The target is a DUF7674 domain-containing protein, possibly a single domain of a larger chain. The site of interest is mostly helical, formed by the stretch near the N-terminus and a helix from the middle of the sequence. The binder is a nanobody of 112 residues.

Target sequence: MLPDAKIPLLIAQQIPALSPGMEQTGPVTQTIRTFTAYTKQLINKGQLQEVKKCFSMAGVLYRNGSTLLKNAIEDVFLYSISPFLEAQQYIKESLPQSLKHLRNQHLKNTLC

Starting nanobody: EVQLVESGGGLVQAGGSLRLSCVASGIGSNLDLMAWYRQPPGNERDWVATIAGTTTMYADSVKGRFTVSRDNAKNTLYLQMNSLEPEDTATYYCWDLWKEIWGQGTLVTVSS

Modelled complex:
């Protein structure tokens, strides 16, 4: 399990454009909100290669994170991204298999 | 196709040291975002350490005793384990977080 305190540094190192937004201290959920907002911005700009990298990073965080981080990926990232996936099929195909599976289970198990 | 092969496991007495190696091979292999995990007998795989570029991260249970490093020229990830305890007994795996690829594992047994 990746330590929550190191997640901002990991993201900033792998996605340097997020470095200014990753200097905050705070709960990992806030880090995921910042990461999600950036990903949505890339989707709106049509920067598909950068979107793929953000989706892959979300997959890494989900598979390797604490329970709190996993919940943040489910409840913040996937929840916020889902309307874009429904509207744009080619973006949906860019999700890693782990996140596609999780989204499908979430839709089956919840009313959201 | 990328393959990961761990080596360096064995039997060591408590207080001893051991260095594990993980050699990556195949087209597209790199060691940019790598981790060590361990699976104690009869338990789930637990995160041990992550290396992301020049940044290293460790589980609290191994901090100060284990050091992860990388030799890009040899395409090899290392885990230096010092001050080993019986609780460190496990099969150790390297993991490529981007490609989602596990090695086959190497068994470390620490005797009291």

All structures and outcomes here are model predictions, and experiments could tell a different story. Nanobody residues are numbered sequentially along the chain, not by an antibody scheme. Every replacement is made in the nanobody, and each mutant is compared with the current lead, initially the starting design.

## Tyrosine at 33

The starting design has no reliable pose on the target, so no partners can be assigned to L33 in CDR1. What does a larger, aromatic side chain do in L33Y?

The mutant ranks worse. It has no dependable pose either, leaving no contacts to explain the loss.

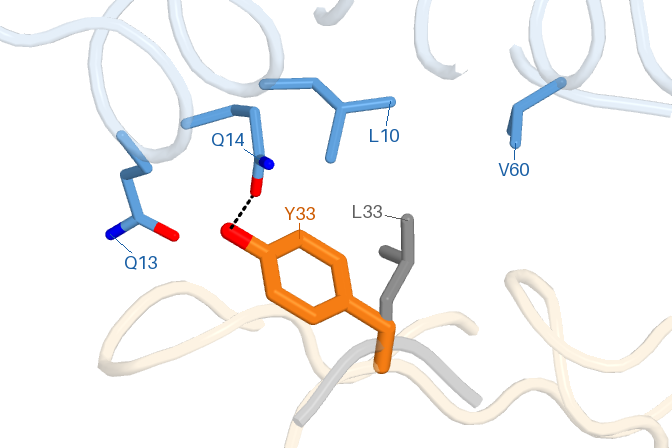
L33Y near target L10, Q13, Q14 and V60, with the old side chain in gray, the new one in orange and target residues in blue. Throughout, dashed lines are the polar contacts of just the one model drawn; a bond that most other predictions lack is treated as absent in the text.

## Tyrosine at 98

The contacts of W98 in CDR3 are equally uncertain. How does the smaller ring of W98Y fare?

It is predicted to be advantageous, and this mutant becomes the current lead. A well-defined pose appears, with Y98 lying against target Q14, S56, M57 and V60 and hydrogen bonding to Q14. Tyrosine probably suits this mixed surface by pairing a nonpolar ring with a polar tip.

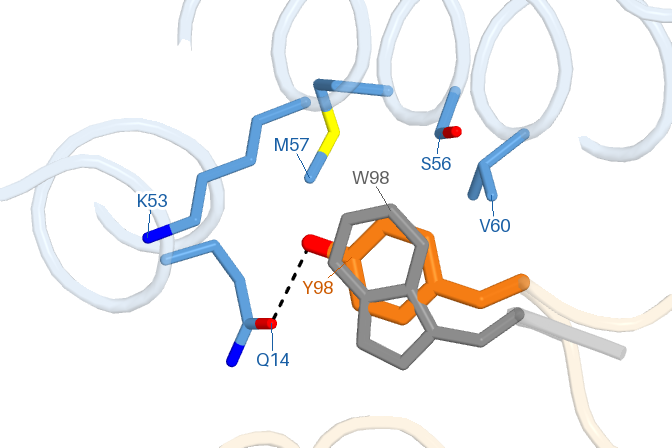
W98Y with target Q14, K53, S56, M57 and V60.

## Serine at 54

T54 in CDR2 only grazes target Q13. Does the methyl group removed by T54S matter?

The replacement is predicted to be tolerated, and the lead stays as it is. Serine is just as marginal a neighbor of Q13, so the methyl seems to contribute little.

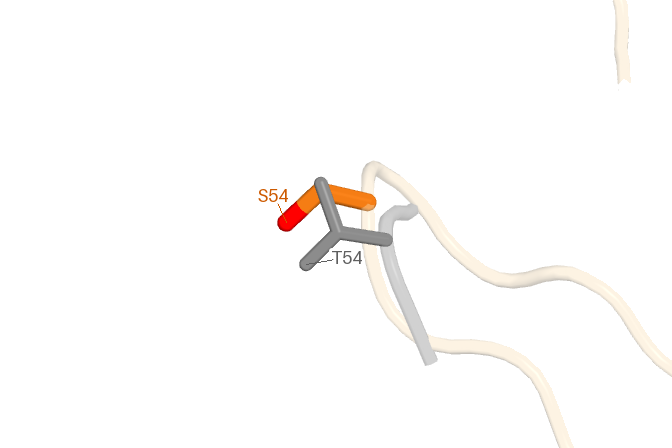
T54S, with no target residue close enough to draw.

## Leucine at 55

Next door, T55 rests against target L9. What follows when T55L swaps this small polar residue for a longer hydrocarbon?

The result is a large predicted gain and a new lead. L55 reaches both L9 and L10 of the target. Elsewhere, binder L97 picks up target L2, while binder Y37 loses a hydrogen bond to target N64. Covering neighboring leucines with a nonpolar side chain is the likely source of the gain.

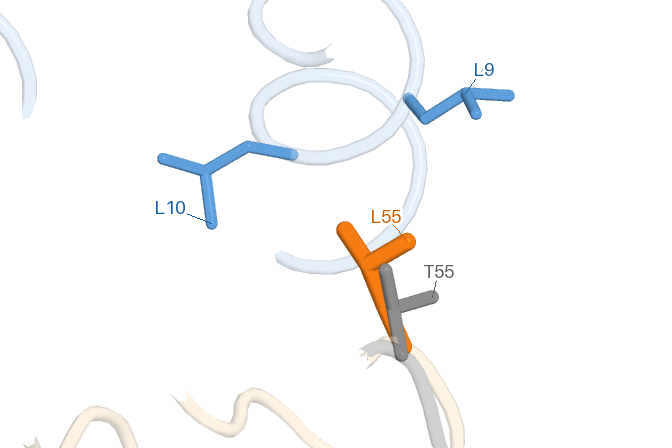
T55L with target L9 and L10.

## Serine at 54, beside leucine

With L55 in place, T54 still sits at the fringe of target Q13. How does T54S behave in this setting?

It ranks about level with the current lead and is not kept. S54 again hardly meets Q13, which suggests that neither side chain does much for the interface.

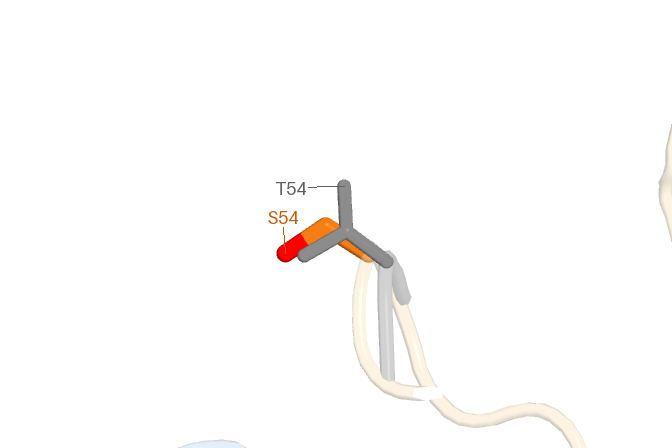
T54S in the L55 background, with no target residue near enough to show.

## Threonine at 97

L97 in CDR3 contacts target L2, V60 and N64, and its backbone hydrogen bonds to R63. What is the effect of L97T?

This mutant is a far poorer predicted binder, with no reliable pose. Threonine is shorter and more polar, and probably cannot cover the same nonpolar surface. Even the backbone bond may rely on leucine to hold the loop in position.

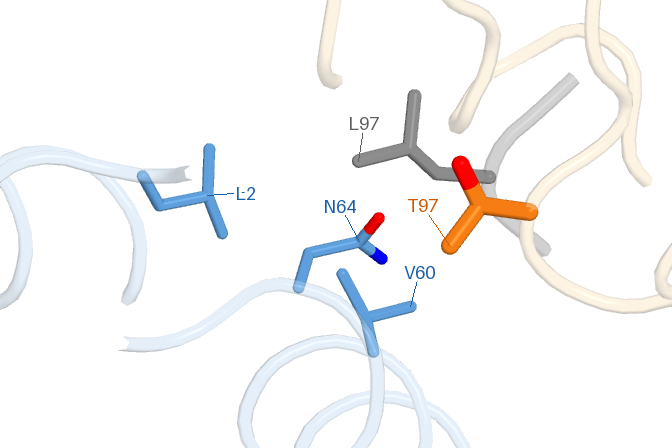
L97T with target L2, V60 and N64.

## Threonine at 32

D32 in CDR1 makes only glancing contact with target Q14. What happens when D32T removes its charge?

The prediction is essentially unchanged, and D32 stays. Threonine also just brushes Q14, so the negative charge appears dispensable.

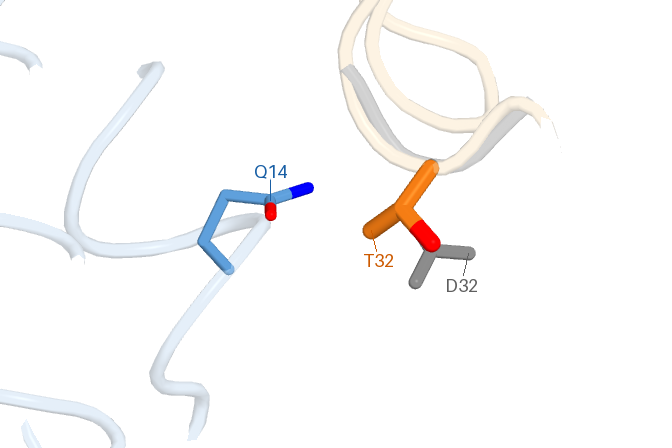
D32T with target Q14.

## Glycine at 55

L55 lies across target L9 and L10. How does the interface respond when L55G removes the side chain?

The replacement is predicted to be damaging. G55 merely skims target Q13, and the binder shifts. Its L33 gains target Q14 and its W47 gains L2 and K6, but its M57 leaves target P3 and its L97 loses both N64 and the backbone bond to R63. The new contacts apparently cannot make up for these losses and the uncovered leucines.

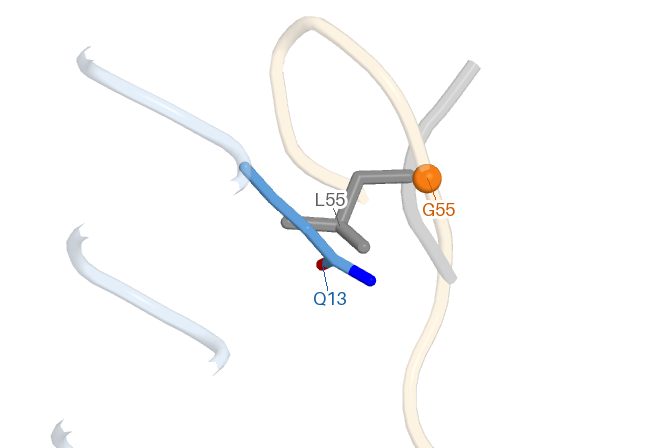
L55G with target Q13, the old binder laid onto the new pose.

## Tyrosine at 100

E100 in CDR3 lies against target R63 and forms a salt bridge with it. What comes of trading the acid for a ring in E100Y?

The mutant ranks about the same and is not adopted. Y100 keeps contact with R63 without the salt bridge. Binder Y37 regains its hydrogen bond to target N64, while L97 loses target L2 and N64. These changes may roughly cancel.

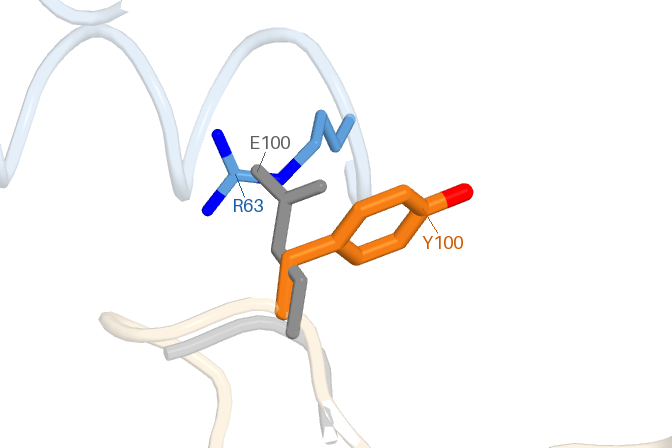
E100Y with target R63.

## Histidine at 33

In the current lead, L33 nestles against target L10 and V60. How does the polar ring of L33H fare there?

It brings a large predicted loss, and the pose becomes uncertain. Histidine is both flatter and more polar than leucine, and either property could disturb the fit against these aliphatic residues.

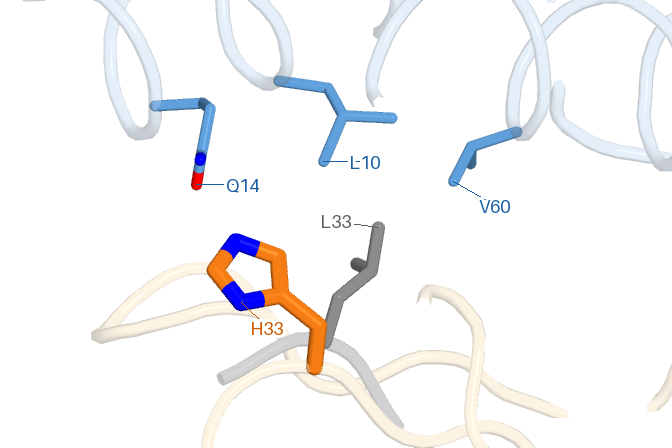
L33H with target L10, Q14 and V60.

## Phenylalanine at 33

L33F offers the same partners of L33, target L10 and V60, a nonpolar ring. What does that do?

This mutant also ranks far worse and lacks a reliable pose. Since tyrosine, histidine and phenylalanine all lose to leucine, polarity alone cannot be the explanation. The space probably suits a branched aliphatic side chain better than a rigid ring.

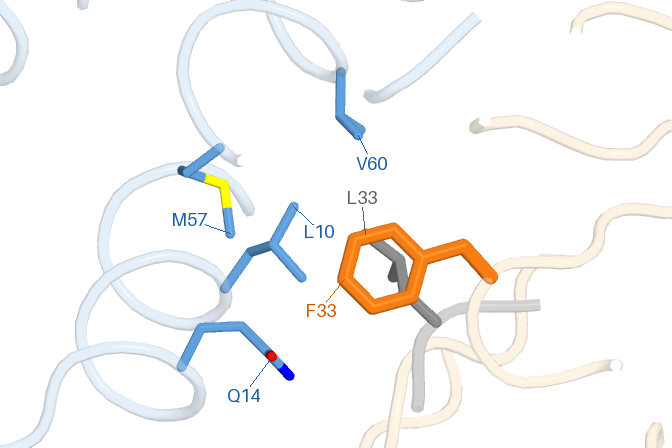
L33F with target L10, Q14, M57 and V60.

## Arginine at 55

L55R places a long, positively charged side chain where leucine meets target L9 and L10. How is it received?

It is predicted to be severely damaging, and no dependable pose remains. Burying a charge against leucines is likely to be costly. Together with threonine and glycine, this result points to a need for nonpolar bulk at 55.

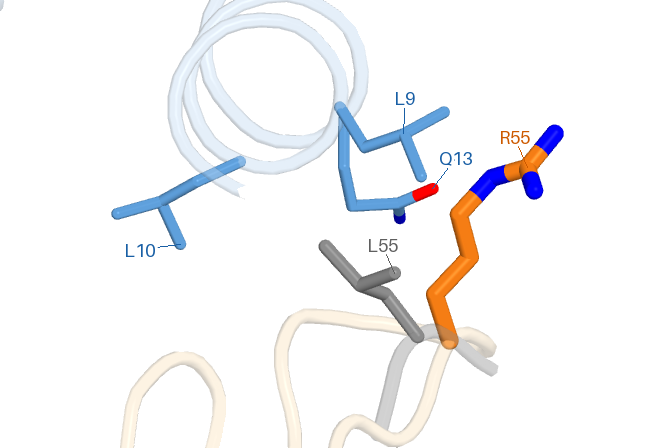
L55R with target L9, L10 and Q13.

## Arginine at 53

G53 in CDR2 scarcely reaches target Q13. What does adding a side chain through G53R accomplish?

The mutant is a poorer predicted binder. Yet R53 lies against Q13 and hydrogen bonds to its backbone, and binder T54 also gains a hydrogen bond to Q13. Meanwhile, binder M57 loses target L10. That nonpolar contact may be worth more than exposed hydrogen bonds, or the loop may need glycine's flexibility.

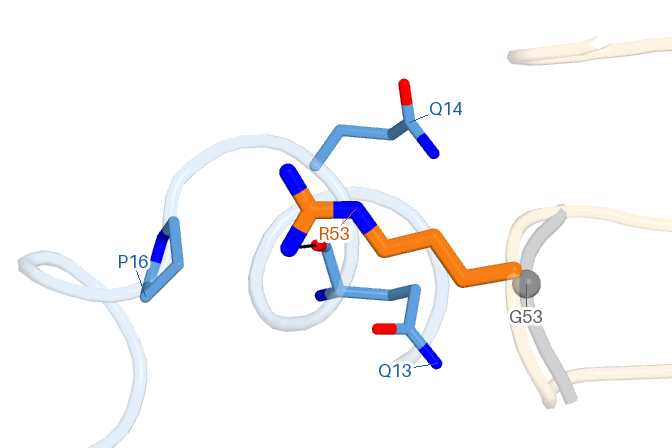
G53R with target Q13, Q14 and P16.

## Aspartate at 100

E100 pairs with target R63 through close contact and a salt bridge. What happens when E100D shortens the acid by one carbon?

The mutant ranks better and becomes the current lead. D100 preserves both interactions with R63. Binder L55 adds target Q13, while L97 gives up target L2 and N64. A shorter side chain may lose less freedom on forming the salt bridge, though the contacts alone do not explain the gain.

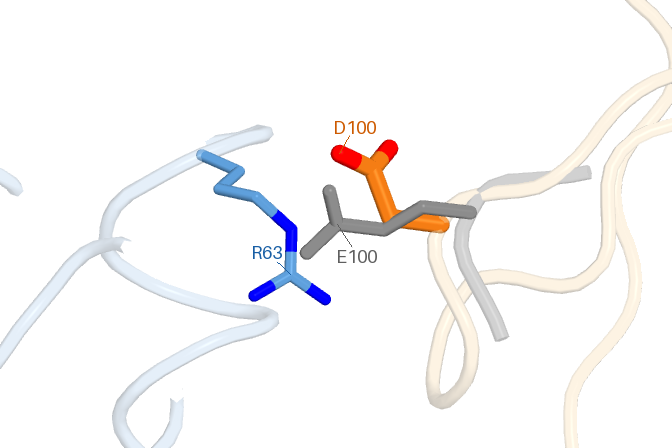
E100D with target R63.

## Serine at 52

A52 in CDR2 sits just at the edge of target L10, Q13 and Q14. What is the hydroxyl of A52S worth?

The predicted effect is neutral, so alanine stays. S52 hydrogen bonds to target Q14, and binder D32 does too. Such bonds may only repay the cost of displacing water from the polar groups.

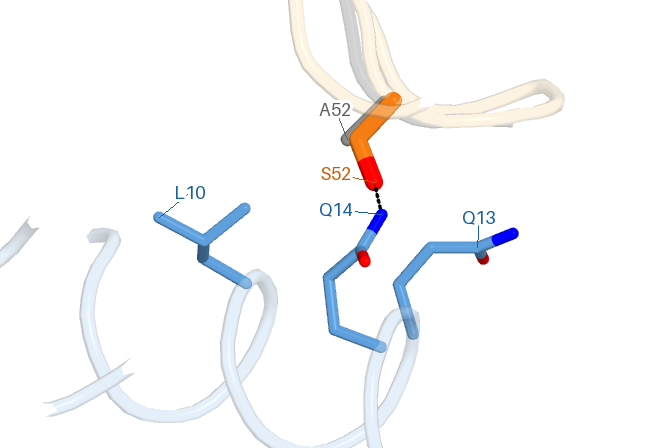
A52S with target L10, Q13 and Q14.

## Glutamate at 57

The binder's M57, in CDR2, leans on target K6 and L10. With a lysine and a leucine as neighbors, how does M57E turn out?

The predicted loss is large. The nanobody takes a different pose, in which E57 contacts target Q13 and Q14 and forms a salt bridge with K53. The original spot probably favors methionine's nonpolar chain, which can lie along both the leucine and the hydrocarbon stem of the lysine.

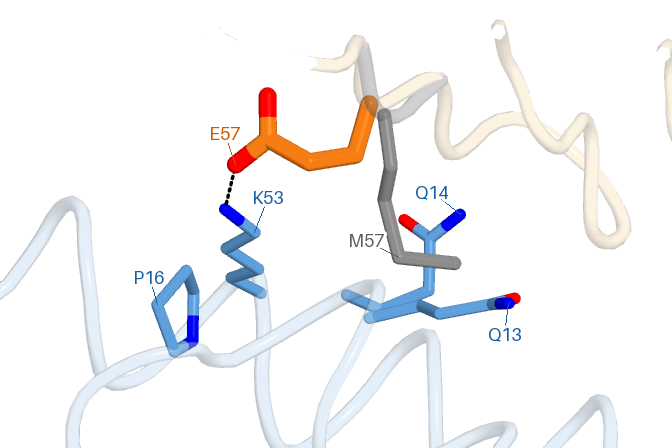
M57E with target Q13, Q14, P16 and K53, the old binder laid onto the new pose.

## Phenylalanine at 50

T50 in CDR2 touches target L2. What does the bulkier, more hydrophobic T50F bring?

It ranks far worse. F50 still touches L2, and binder A52 gains contact with target Q14, so the contacts give no clear reason. The ring may crowd the interface or the nanobody's own neighboring residues.

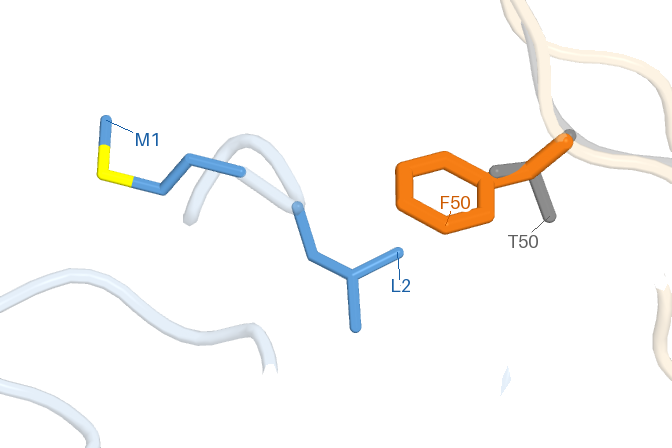
T50F with target M1 and L2.

## Tryptophan at 100

D100 rests on target R63 and pairs with its charge. How does the broad ring of D100W compare?

The replacement is predicted to be damaging. W100 retains contact with R63 but cannot form the salt bridge, a plausible cause of the loss. Since tyrosine matched glutamate earlier, the preference seems to be for aspartate in particular, more than for charge alone.

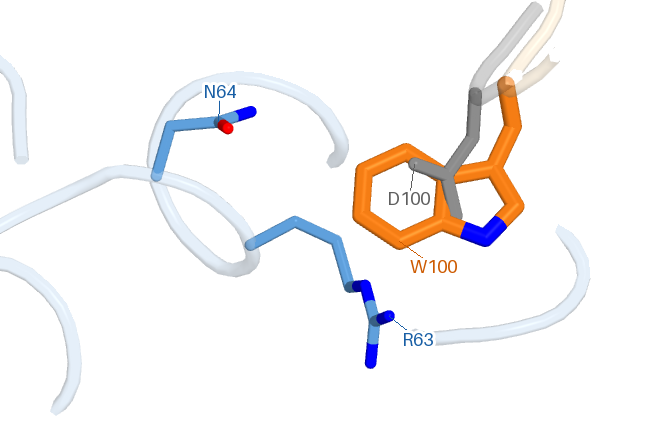
D100W with target R63 and N64.

## Asparagine at 32

In the current lead, D32 hydrogen bonds through its backbone to target Q14. What changes with D32N, similar in shape but uncharged?

The replacement is predicted to be tolerated, with no gain, and is not kept. N32 only brushes Q14, so neither the charge nor that bond appears important.

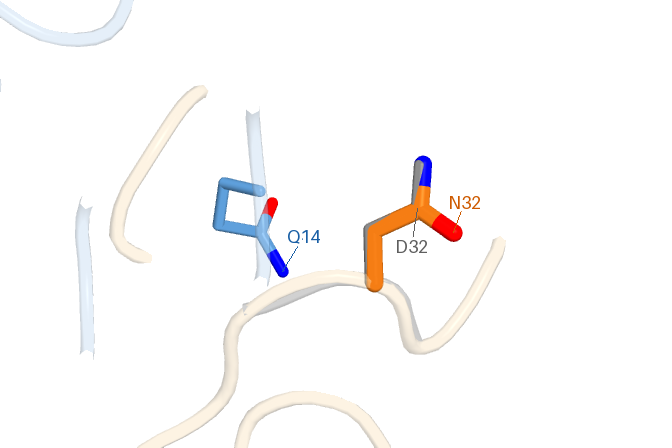
D32N with target Q14.

## What this target wants

The best design overall carries T55L, W98Y and E100D. It is a far better predicted binder than the start, and its modelled interface is well defined.

Final nanobody: EVQLVESGGGLVQAGGSLRLSCVASGIGSNLDLMAWYRQPPGNERDWVATIAGTLTMYADSVKGRFTVSRDNAKNTLYLQMNSLEPEDTATYYCWDLYKDIWGQGTLVTVSS

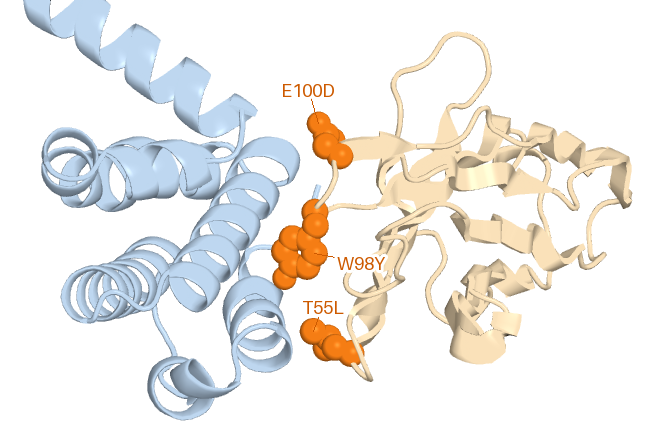
The final complex, with the target in pale blue, the binder in pale orange and the side chains that differ from the start as orange spheres.

The predictions favor aliphatic side chains over the target's nonpolar patches. Binder L55 covers target L9 and L10, L33 meets L10 and V60, L97 rests on V60, and the binder's M57 spans K6 and L10. At 98 they favor tyrosine, which contacts target S56, M57 and V60 and hydrogen bonds to Q14. Target R63 is held by the backbones of binder 97 and 98 and by the side chain at 100, where aspartate does best. The framework residues go untested, but Y37 hydrogen bonds to target N64 and W47 contacts M1 and P3.

The predictions disfavor rings at 33, phenylalanine in place of the small threonine at 50, charge at 55 or 57, smaller side chains at 55 or 97, arginine at 53 and tryptophan at 100. Positions 32, 52 and 54 accept the small polar replacements tried, and extra hydrogen bonds around target Q13 and Q14 bring no predicted gain by themselves.